Nanobody substitutions against a DUF35 domain-containing protein

Target, a DUF35 domain-containing protein from Nitrososphaerota (possibly one domain of it): MTRFEDELSRNNFVCSKCMKCIHWVWPPSEFCNKCLGNVEWLHVPSNATLVEFSRKGDAYFCIAEFENSIRVIGTISEPISDLIPGQMLILEYCTYDKTPKFVFKIS

Starting nanobody: EVQLLESGGGEVQPGGSLRLSCAASGSTISSYFMSWYRQAPGKQREWVSTITTDGGTFYAESVKGRFTISRDNAKNTLYLQMSSLRAEDTAVYYCARDRFAVGSGYWGIDYWGQGTLVTVKP

Predicted complex (target, then binder):
Amino acid sequence: MTRFEDELSRNNFVCSKCMKCIHWVWPPSEFCNKCLGNVEWLHVPSNATLVEFSRKGDAYFCIAEFENSIRVIGTISEPISDLIPGQMLILEYCTYDKTPKFVFKIS
Amino acid sequence: EVQLLESGGGEVQPGGSLRLSCAASGSTISSYFMSWYRQAPGKQREWVSTITTDGGTFYAESVKGRFTISRDNAKNTLYLQMSSLRAEDTAVYYCARDRFAVGSGYWGIDYWGQGTLVTVKP
């Protein structure tokens, strides 16, 4: 289990950030994918942008983007109205069980 | 041991249809994100479609409205229904078990199939 997966299983959404290049390393890695320098593992801010959604029955699935760089697939709890790409989402919780799970609400 | 075996590729005329299948063994595919990728000659392998554990589907812009991902949990088989095929759809298509279906490359793939060739003739 990678560090990324292990932290997700504890409801911690963290990712590596290069402190020299000042960018999130995505996909997560122990070294910067641009300069090979050291990274810090930091909590990803919980605000995200809705990139795309799909619906099956009463369930809504999304692609959400954090920090203009990190994209994950998740679900949106209690969607109230029509979803519009570009809407702000907030991450409610995350976990990991065979696959990552990210649950969002409209902010 | 997880094995993924694609089938259903072949030659078709433009505008034609094919259904690709991916039979899985050693793993229950309904417990994982499952994806299709494709690789045209001389190009990087690119994401085509993903189905989530709960049945959510996502598609690359180039195939939206023409391709449909699905699965049959009883048969442990993933499908890609392709219609309105174009020359640019010519590629080797790969079934993949995808831990992180996030569209930032394929680093989250832990198992690949061997691929099935789709050729759309001019």

The site combined strands bearing target Phe61, Ile63 and Ile73, a helix with Phe4 and Glu5, and loops around Pro27 and Lys98. The binder's CDR2 lay against the strands, CDR1 met target Lys98 to Pro100, and CDR3 reached the helix and the Pro27 loop. Numbering is sequential along each chain, with no antibody scheme. All structures and binding effects here were computed, and none was measured in a laboratory. Each variant was made from, and compared with, the best design so far, called the reference.

1. Phe58Trp in CDR2 was expected to weaken the complex greatly. Binder Phe58 had nestled among target Glu52, Phe53, Phe61, Cys62, Ile63 and Ile73, whereas the variant could not be placed reliably. The larger indole may have fitted this mostly hydrophobic patch poorly.

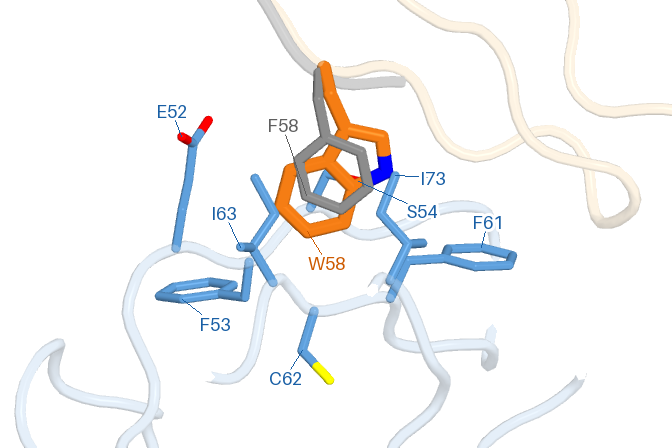
Phe58Trp overlaid on the earlier pose near target Phe61 and Ile63, with the old side chain gray, the new one orange and target residues blue. Only one of the repeated predictions is pictured each time, with dashes for its possible hydrogen bonds; a bond that most other predictions lack is treated as absent in the text.

2. For Ala101Gly in CDR3, predicted binding improved, and this variant became the reference. Both residues only grazed target Ile73, so the contacts did not explain the gain. Glycine may have allowed a more comfortable loop conformation.

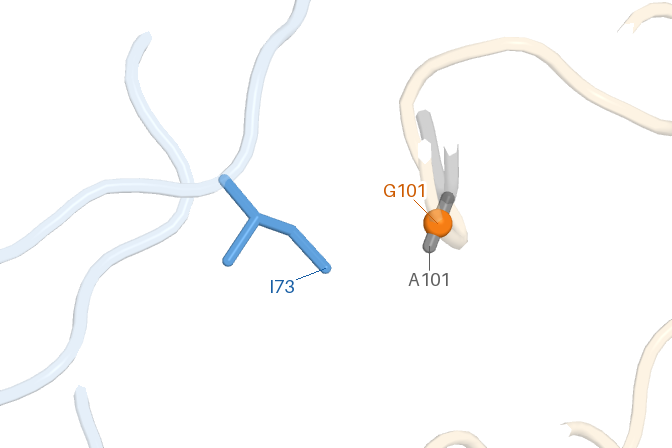
Ala101Gly beside target Ile73.

3. My reading of the prediction was that Asp54Glu in CDR2 with Tyr106Pro in CDR3 strengthened binding, and both were carried forward. Binder residue 54 stayed against target Phe61, and residue 106 made no lasting contact in either form. Binder Phe100, however, traded target Glu5 and Pro100 for Trp26, Pro27 and Pro28, while binder Trp107 lost target Pro28. Proline might have reshaped CDR3, but this pair alone could not assign credit.

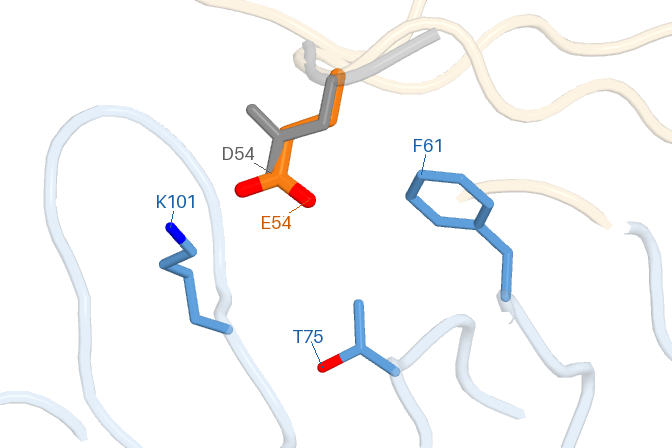
Asp54Glu near target Phe61, Thr75 and Lys101.

4. Tyr32Asn in CDR1 with Glu54Arg gave what was predicted to be a far poorer binder. In the reference, binder Tyr32 rested on target Lys98 and binder Glu54 on target Phe61; the variant had no trustworthy pose. Losing the ring or bringing a positive charge near target Lys101 could each have contributed.

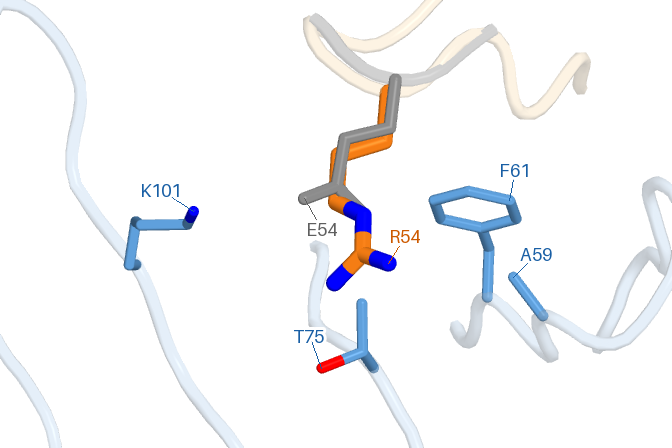
Glu54Arg overlaid on the earlier pose near target Phe61 and Lys101.

5. The call for Phe33Trp in CDR1 was that modelled binding fell sharply. Binder Phe33 lay against target Ile73, and tryptophan kept that contact while adding target Thr99 and Pro100. The contacts did not account for the loss, though the extra bulk may have strained the fit.

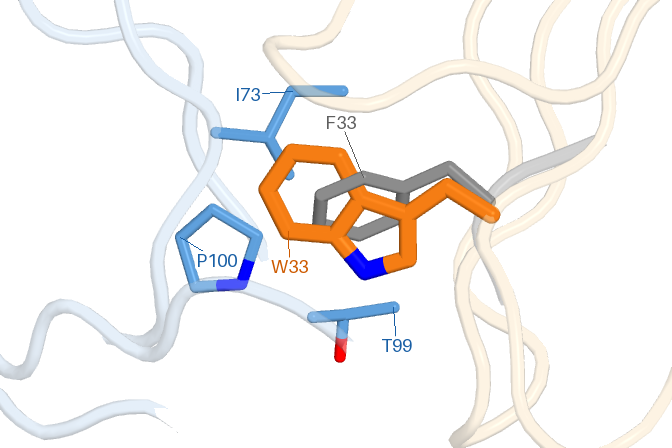
Phe33Trp with target Ile73, Thr99 and Pro100.

6. Phe58Lys, together with Ser104Met in CDR3, was expected to weaken the complex severely. Binder Phe58 had covered the strand patch, while Ser104 only brushed target Trp26 and Pro27. No dependable pose emerged afterwards. A charge on hydrophobic surface was a plausible cause, although the methionine's part was not isolated.

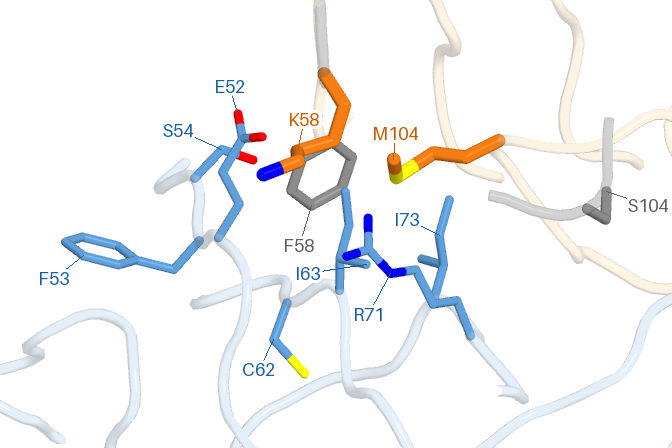
Phe58Lys and Ser104Met overlaid on the earlier pose near target Ile63, Arg71 and Ile73.

7. With Ser31Glu in CDR1 and Gly103Arg in CDR3, predicted binding worsened. Binder Ser31 had hardly reached target Lys98 and Thr99, whereas glutamate formed a salt bridge with Lys98. However, the new arginine stood close to target Arg71, which glycine had merely skimmed. That repulsion may have outweighed the new charge pair.

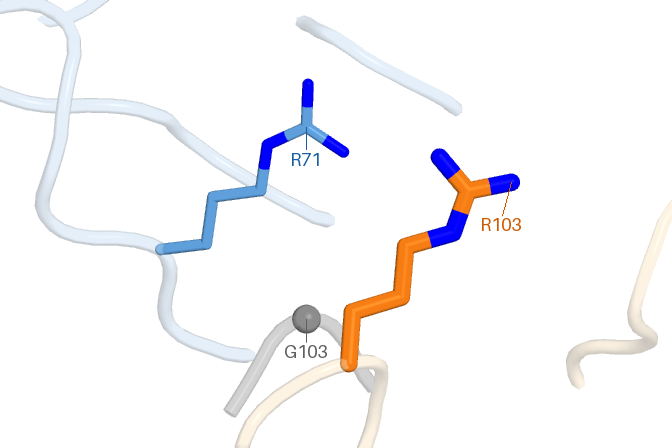
Gly103Arg beside target Arg71.

8. I took from the prediction that Tyr32Leu weakened binding. The binder's tyrosine had leaned on target Lys98, but leucine made only glancing contact with Lys98 and Thr99. A flat ring probably supported the lysine's long aliphatic stem better than a shorter, branched side chain.

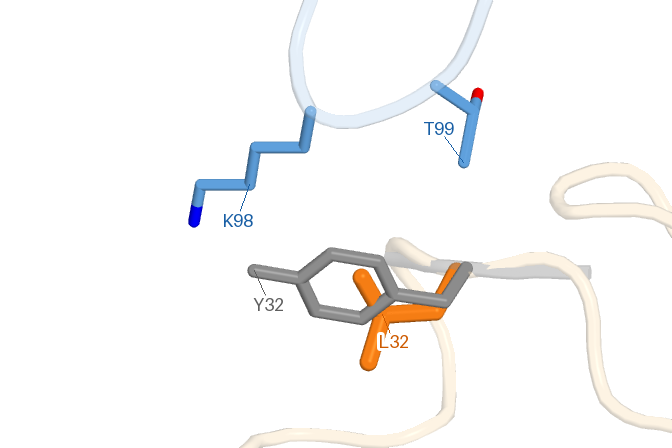
Tyr32Leu with target Lys98 and Thr99.

9. Phe33Asn with Phe58Trp made a much poorer predicted binder than the reference. Binder residue 33 left target Ile73 and scarcely met Thr99. Binder Trp58 covered the strand patch this time, and binder Thr53 gained a hydrogen bond to target Lys101, but the backbone hydrogen bond from binder Thr57 to target Ser54 disappeared. The bigger ring may have displaced CDR2, with any separate cost of Asn33 unknown.

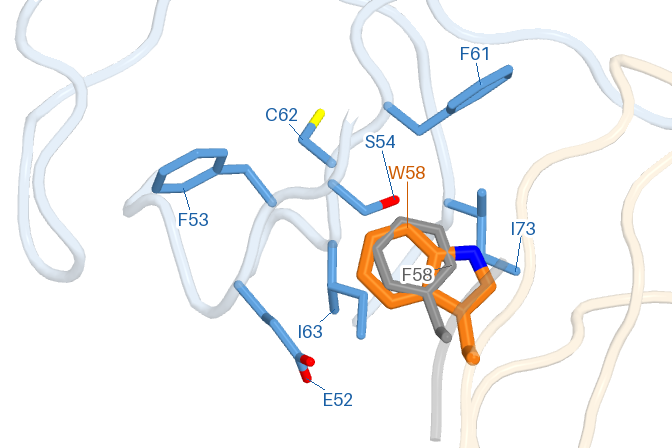
Phe58Trp among target Ser54, Phe61, Ile63 and Ile73.

10. For Glu54Asp, the computed call was roughly flat binding, and the reference kept glutamate. Either acid lay against target Phe61. Since this reversed half of variant 3 at no clear cost, Tyr106Pro probably supplied that earlier gain.

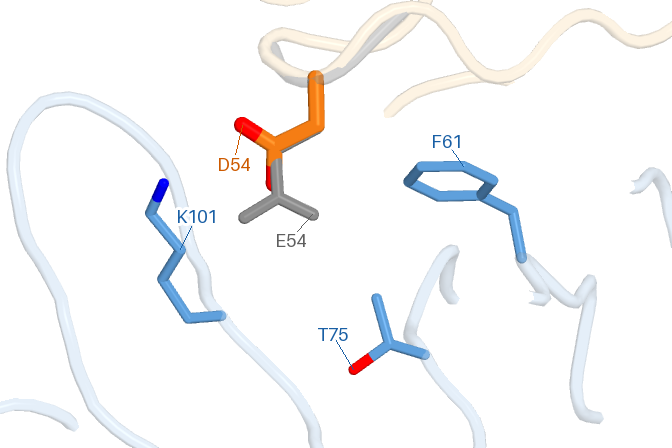
Glu54Asp near target Phe61, Thr75 and Lys101.

11. Val102His in CDR3 was expected to weaken the complex. Valine had sat snugly on target Ile63 and Ile73, while histidine only brushed these and target Trp26, Arg71 and Val72. Binder Thr52 also lost target Ile73. The two isoleucines seemed to suit a compact nonpolar partner better than a polar ring.

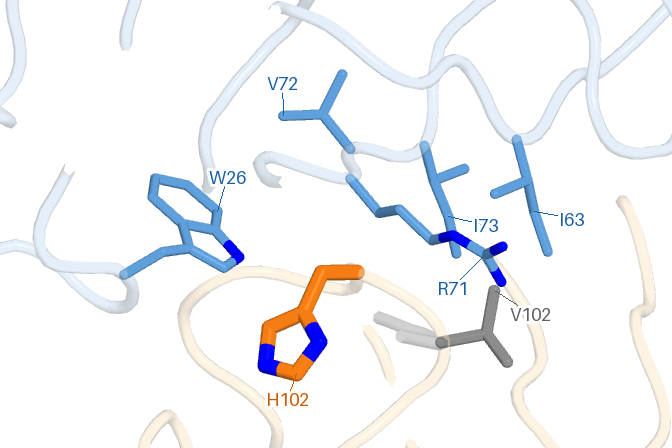
Val102His near target Trp26, Ile63, Arg71 and Ile73.

12. When Glu54Asp was paired with Phe58Tyr, predicted binding worsened greatly. The reference had both binder residues touching target Phe61, but the variant's placement was too uncertain to read contacts from. Because Glu54Asp alone had been about neutral, suspicion fell on tyrosine's added hydroxyl.

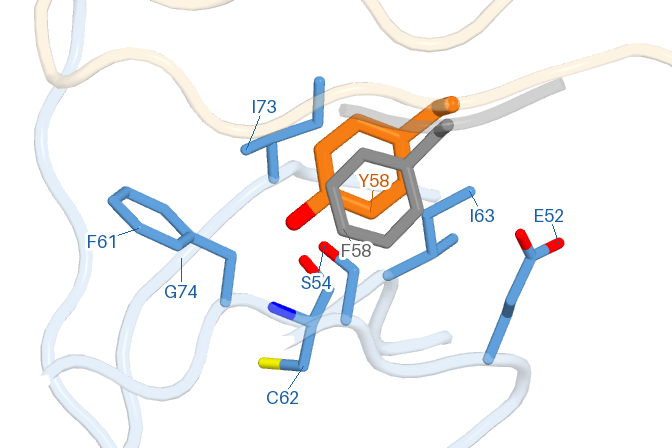
Phe58Tyr with target Glu52, Phe61, Ile63 and Ile73.

13. As I read the model, Phe58Arg weakened binding drastically. The phenyl ring's broad contact with the target strands gave way to no convincing pose. As with lysine, a flexible charged chain appeared ill suited to target Phe61, Ile63 and Ile73.

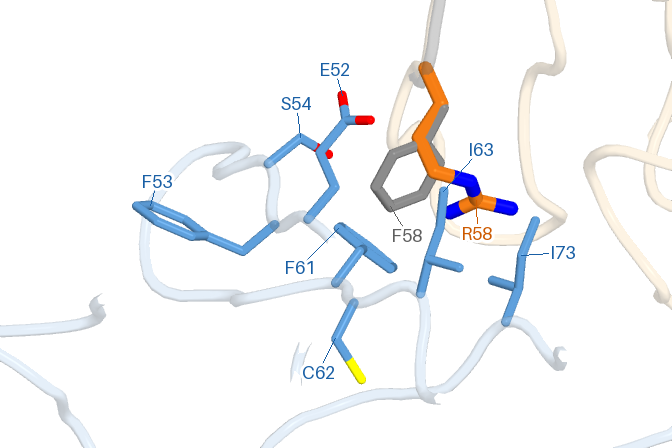
Phe58Arg overlaid on the earlier pose near target Phe61, Ile63 and Ile73.

14. Phe33Ile with Phe58Val yielded a far poorer binder in the prediction. Binder Val58 retained only target Ile63 and Ile73, binder residue 33 shifted from target Ile73 to Thr99, and binder Thr50 picked up Ile73. Valine was probably too small to fill the patch, although either substitution could have hurt.

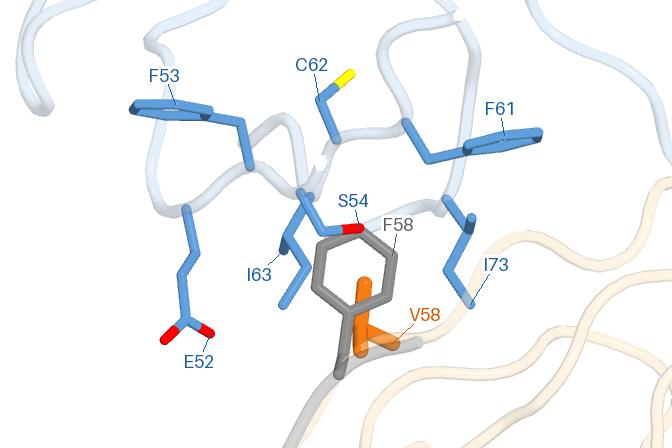
Phe58Val among target Phe53, Phe61, Ile63 and Ile73.

15. The call for Thr52Ile with Gly56Ala, both in CDR2, was that predicted binding rose, and the pair entered the reference. Binder Ile52 kept threonine's contacts with target Phe61 and Ile73. Alanine settled onto Phe61, which glycine had only grazed, and binder Phe100 regained target Pro100. Added nonpolar surface around Phe61 plausibly helped, but neither substitution was tried alone.

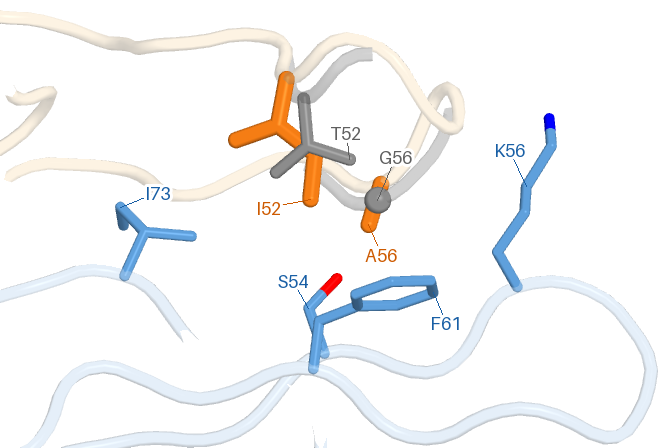
Thr52Ile and Gly56Ala near target Ser54, Lys56, Phe61 and Ile73.

16. Phe100Trp in CDR3 was expected to leave the complex much weaker. Phenylalanine had spanned target Phe4, Trp26, Pro27, Pro28 and Pro100, whereas tryptophan held only Phe4 and Pro100. Binder Phe33 also lost target Ile73. The larger ring apparently could not sit against the helix and loop together.

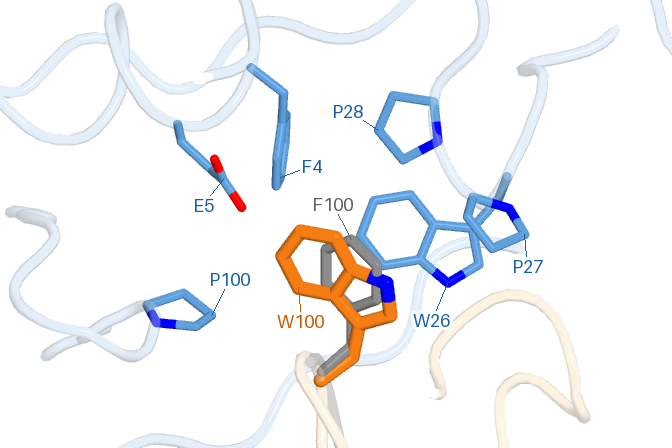
Phe100Trp with target Phe4, Trp26, Pro27, Pro28 and Pro100.

17. For Phe58Tyr on its own, modelled binding worsened steeply. Tyrosine kept target Glu52, Ile63 and Ile73 but lost Phe53, Ser54, Phe61 and Cys62. Binder Thr57 lost its backbone hydrogen bond to target Ser54, and binder Phe100 left target Pro100. In line with variant 12, this suggested that the patch could not accommodate even an added hydroxyl.

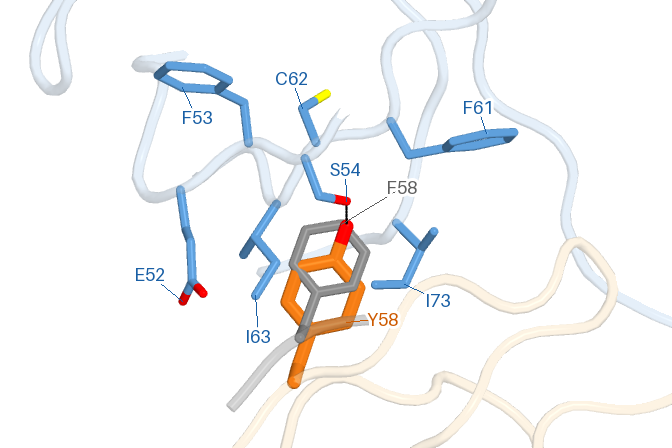
Phe58Tyr among target Phe53, Ser54, Phe61 and Cys62.

18. My reading was that Tyr32Asp greatly reduced predicted binding. The tyrosine's contact with target Lys98 vanished, aspartate found no stable partner, and binder Phe100 lost target Pro100. Taken with the leucine result, this implied that the ring's reach and shape mattered more than offering an opposite charge.

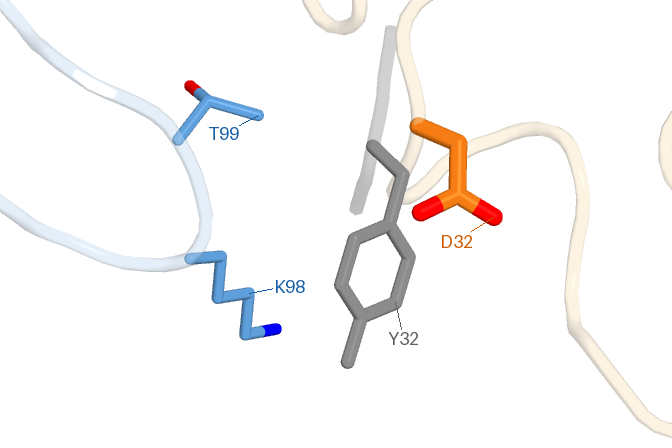
Tyr32Asp near target Lys98 and Thr99.

The best design overall was variant 15, carrying Thr52Ile, Asp54Glu, Gly56Ala, Ala101Gly and Tyr106Pro. It was predicted to bind far better than the start, with a confidently modelled interface.

Final sequence: EVQLLESGGGEVQPGGSLRLSCAASGSTISSYFMSWYRQAPGKQREWVSTIITEGATFYAESVKGRFTISRDNAKNTLYLQMSSLRAEDTAVYYCARDRFGVGSGPWGIDYWGQGTLVTVKP

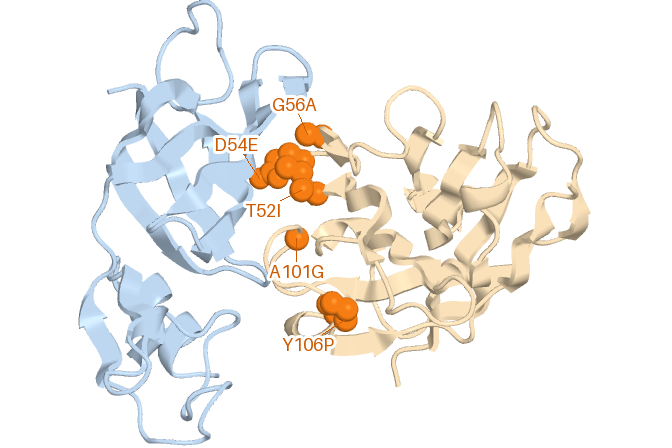
The whole final complex, with the target pale blue, the binder pale orange and the side chains that differ from the start as orange spheres.

The predictions favored a binder anchored by Phe58 on the target's hydrophobic strands and Phe100 between target Phe4, Pro100 and the Trp26 loop. Around these, they favored binder Tyr32 against target Lys98, binder Phe33 against target Ile73 and Thr99, and aliphatic side chains at binder positions 52, 56 and 102. Binder Gly101 and probably Pro106 helped with little or no contact, perhaps through loop shape, and either acid served at position 54. In the final model, binder Glu54 and Lys64 formed salt bridges with target Lys101 and Glu52, while binder Thr53, Thr57 and Gly103 hydrogen bonded to target Lys101, Ser54 and Trp26, respectively. The predictions argued against replacing binder Phe58, enlarging Phe33 or Phe100 to tryptophan, removing the ring at 32 or putting histidine at 102, and, less certainly, against placing arginine near target Arg71 or Lys101.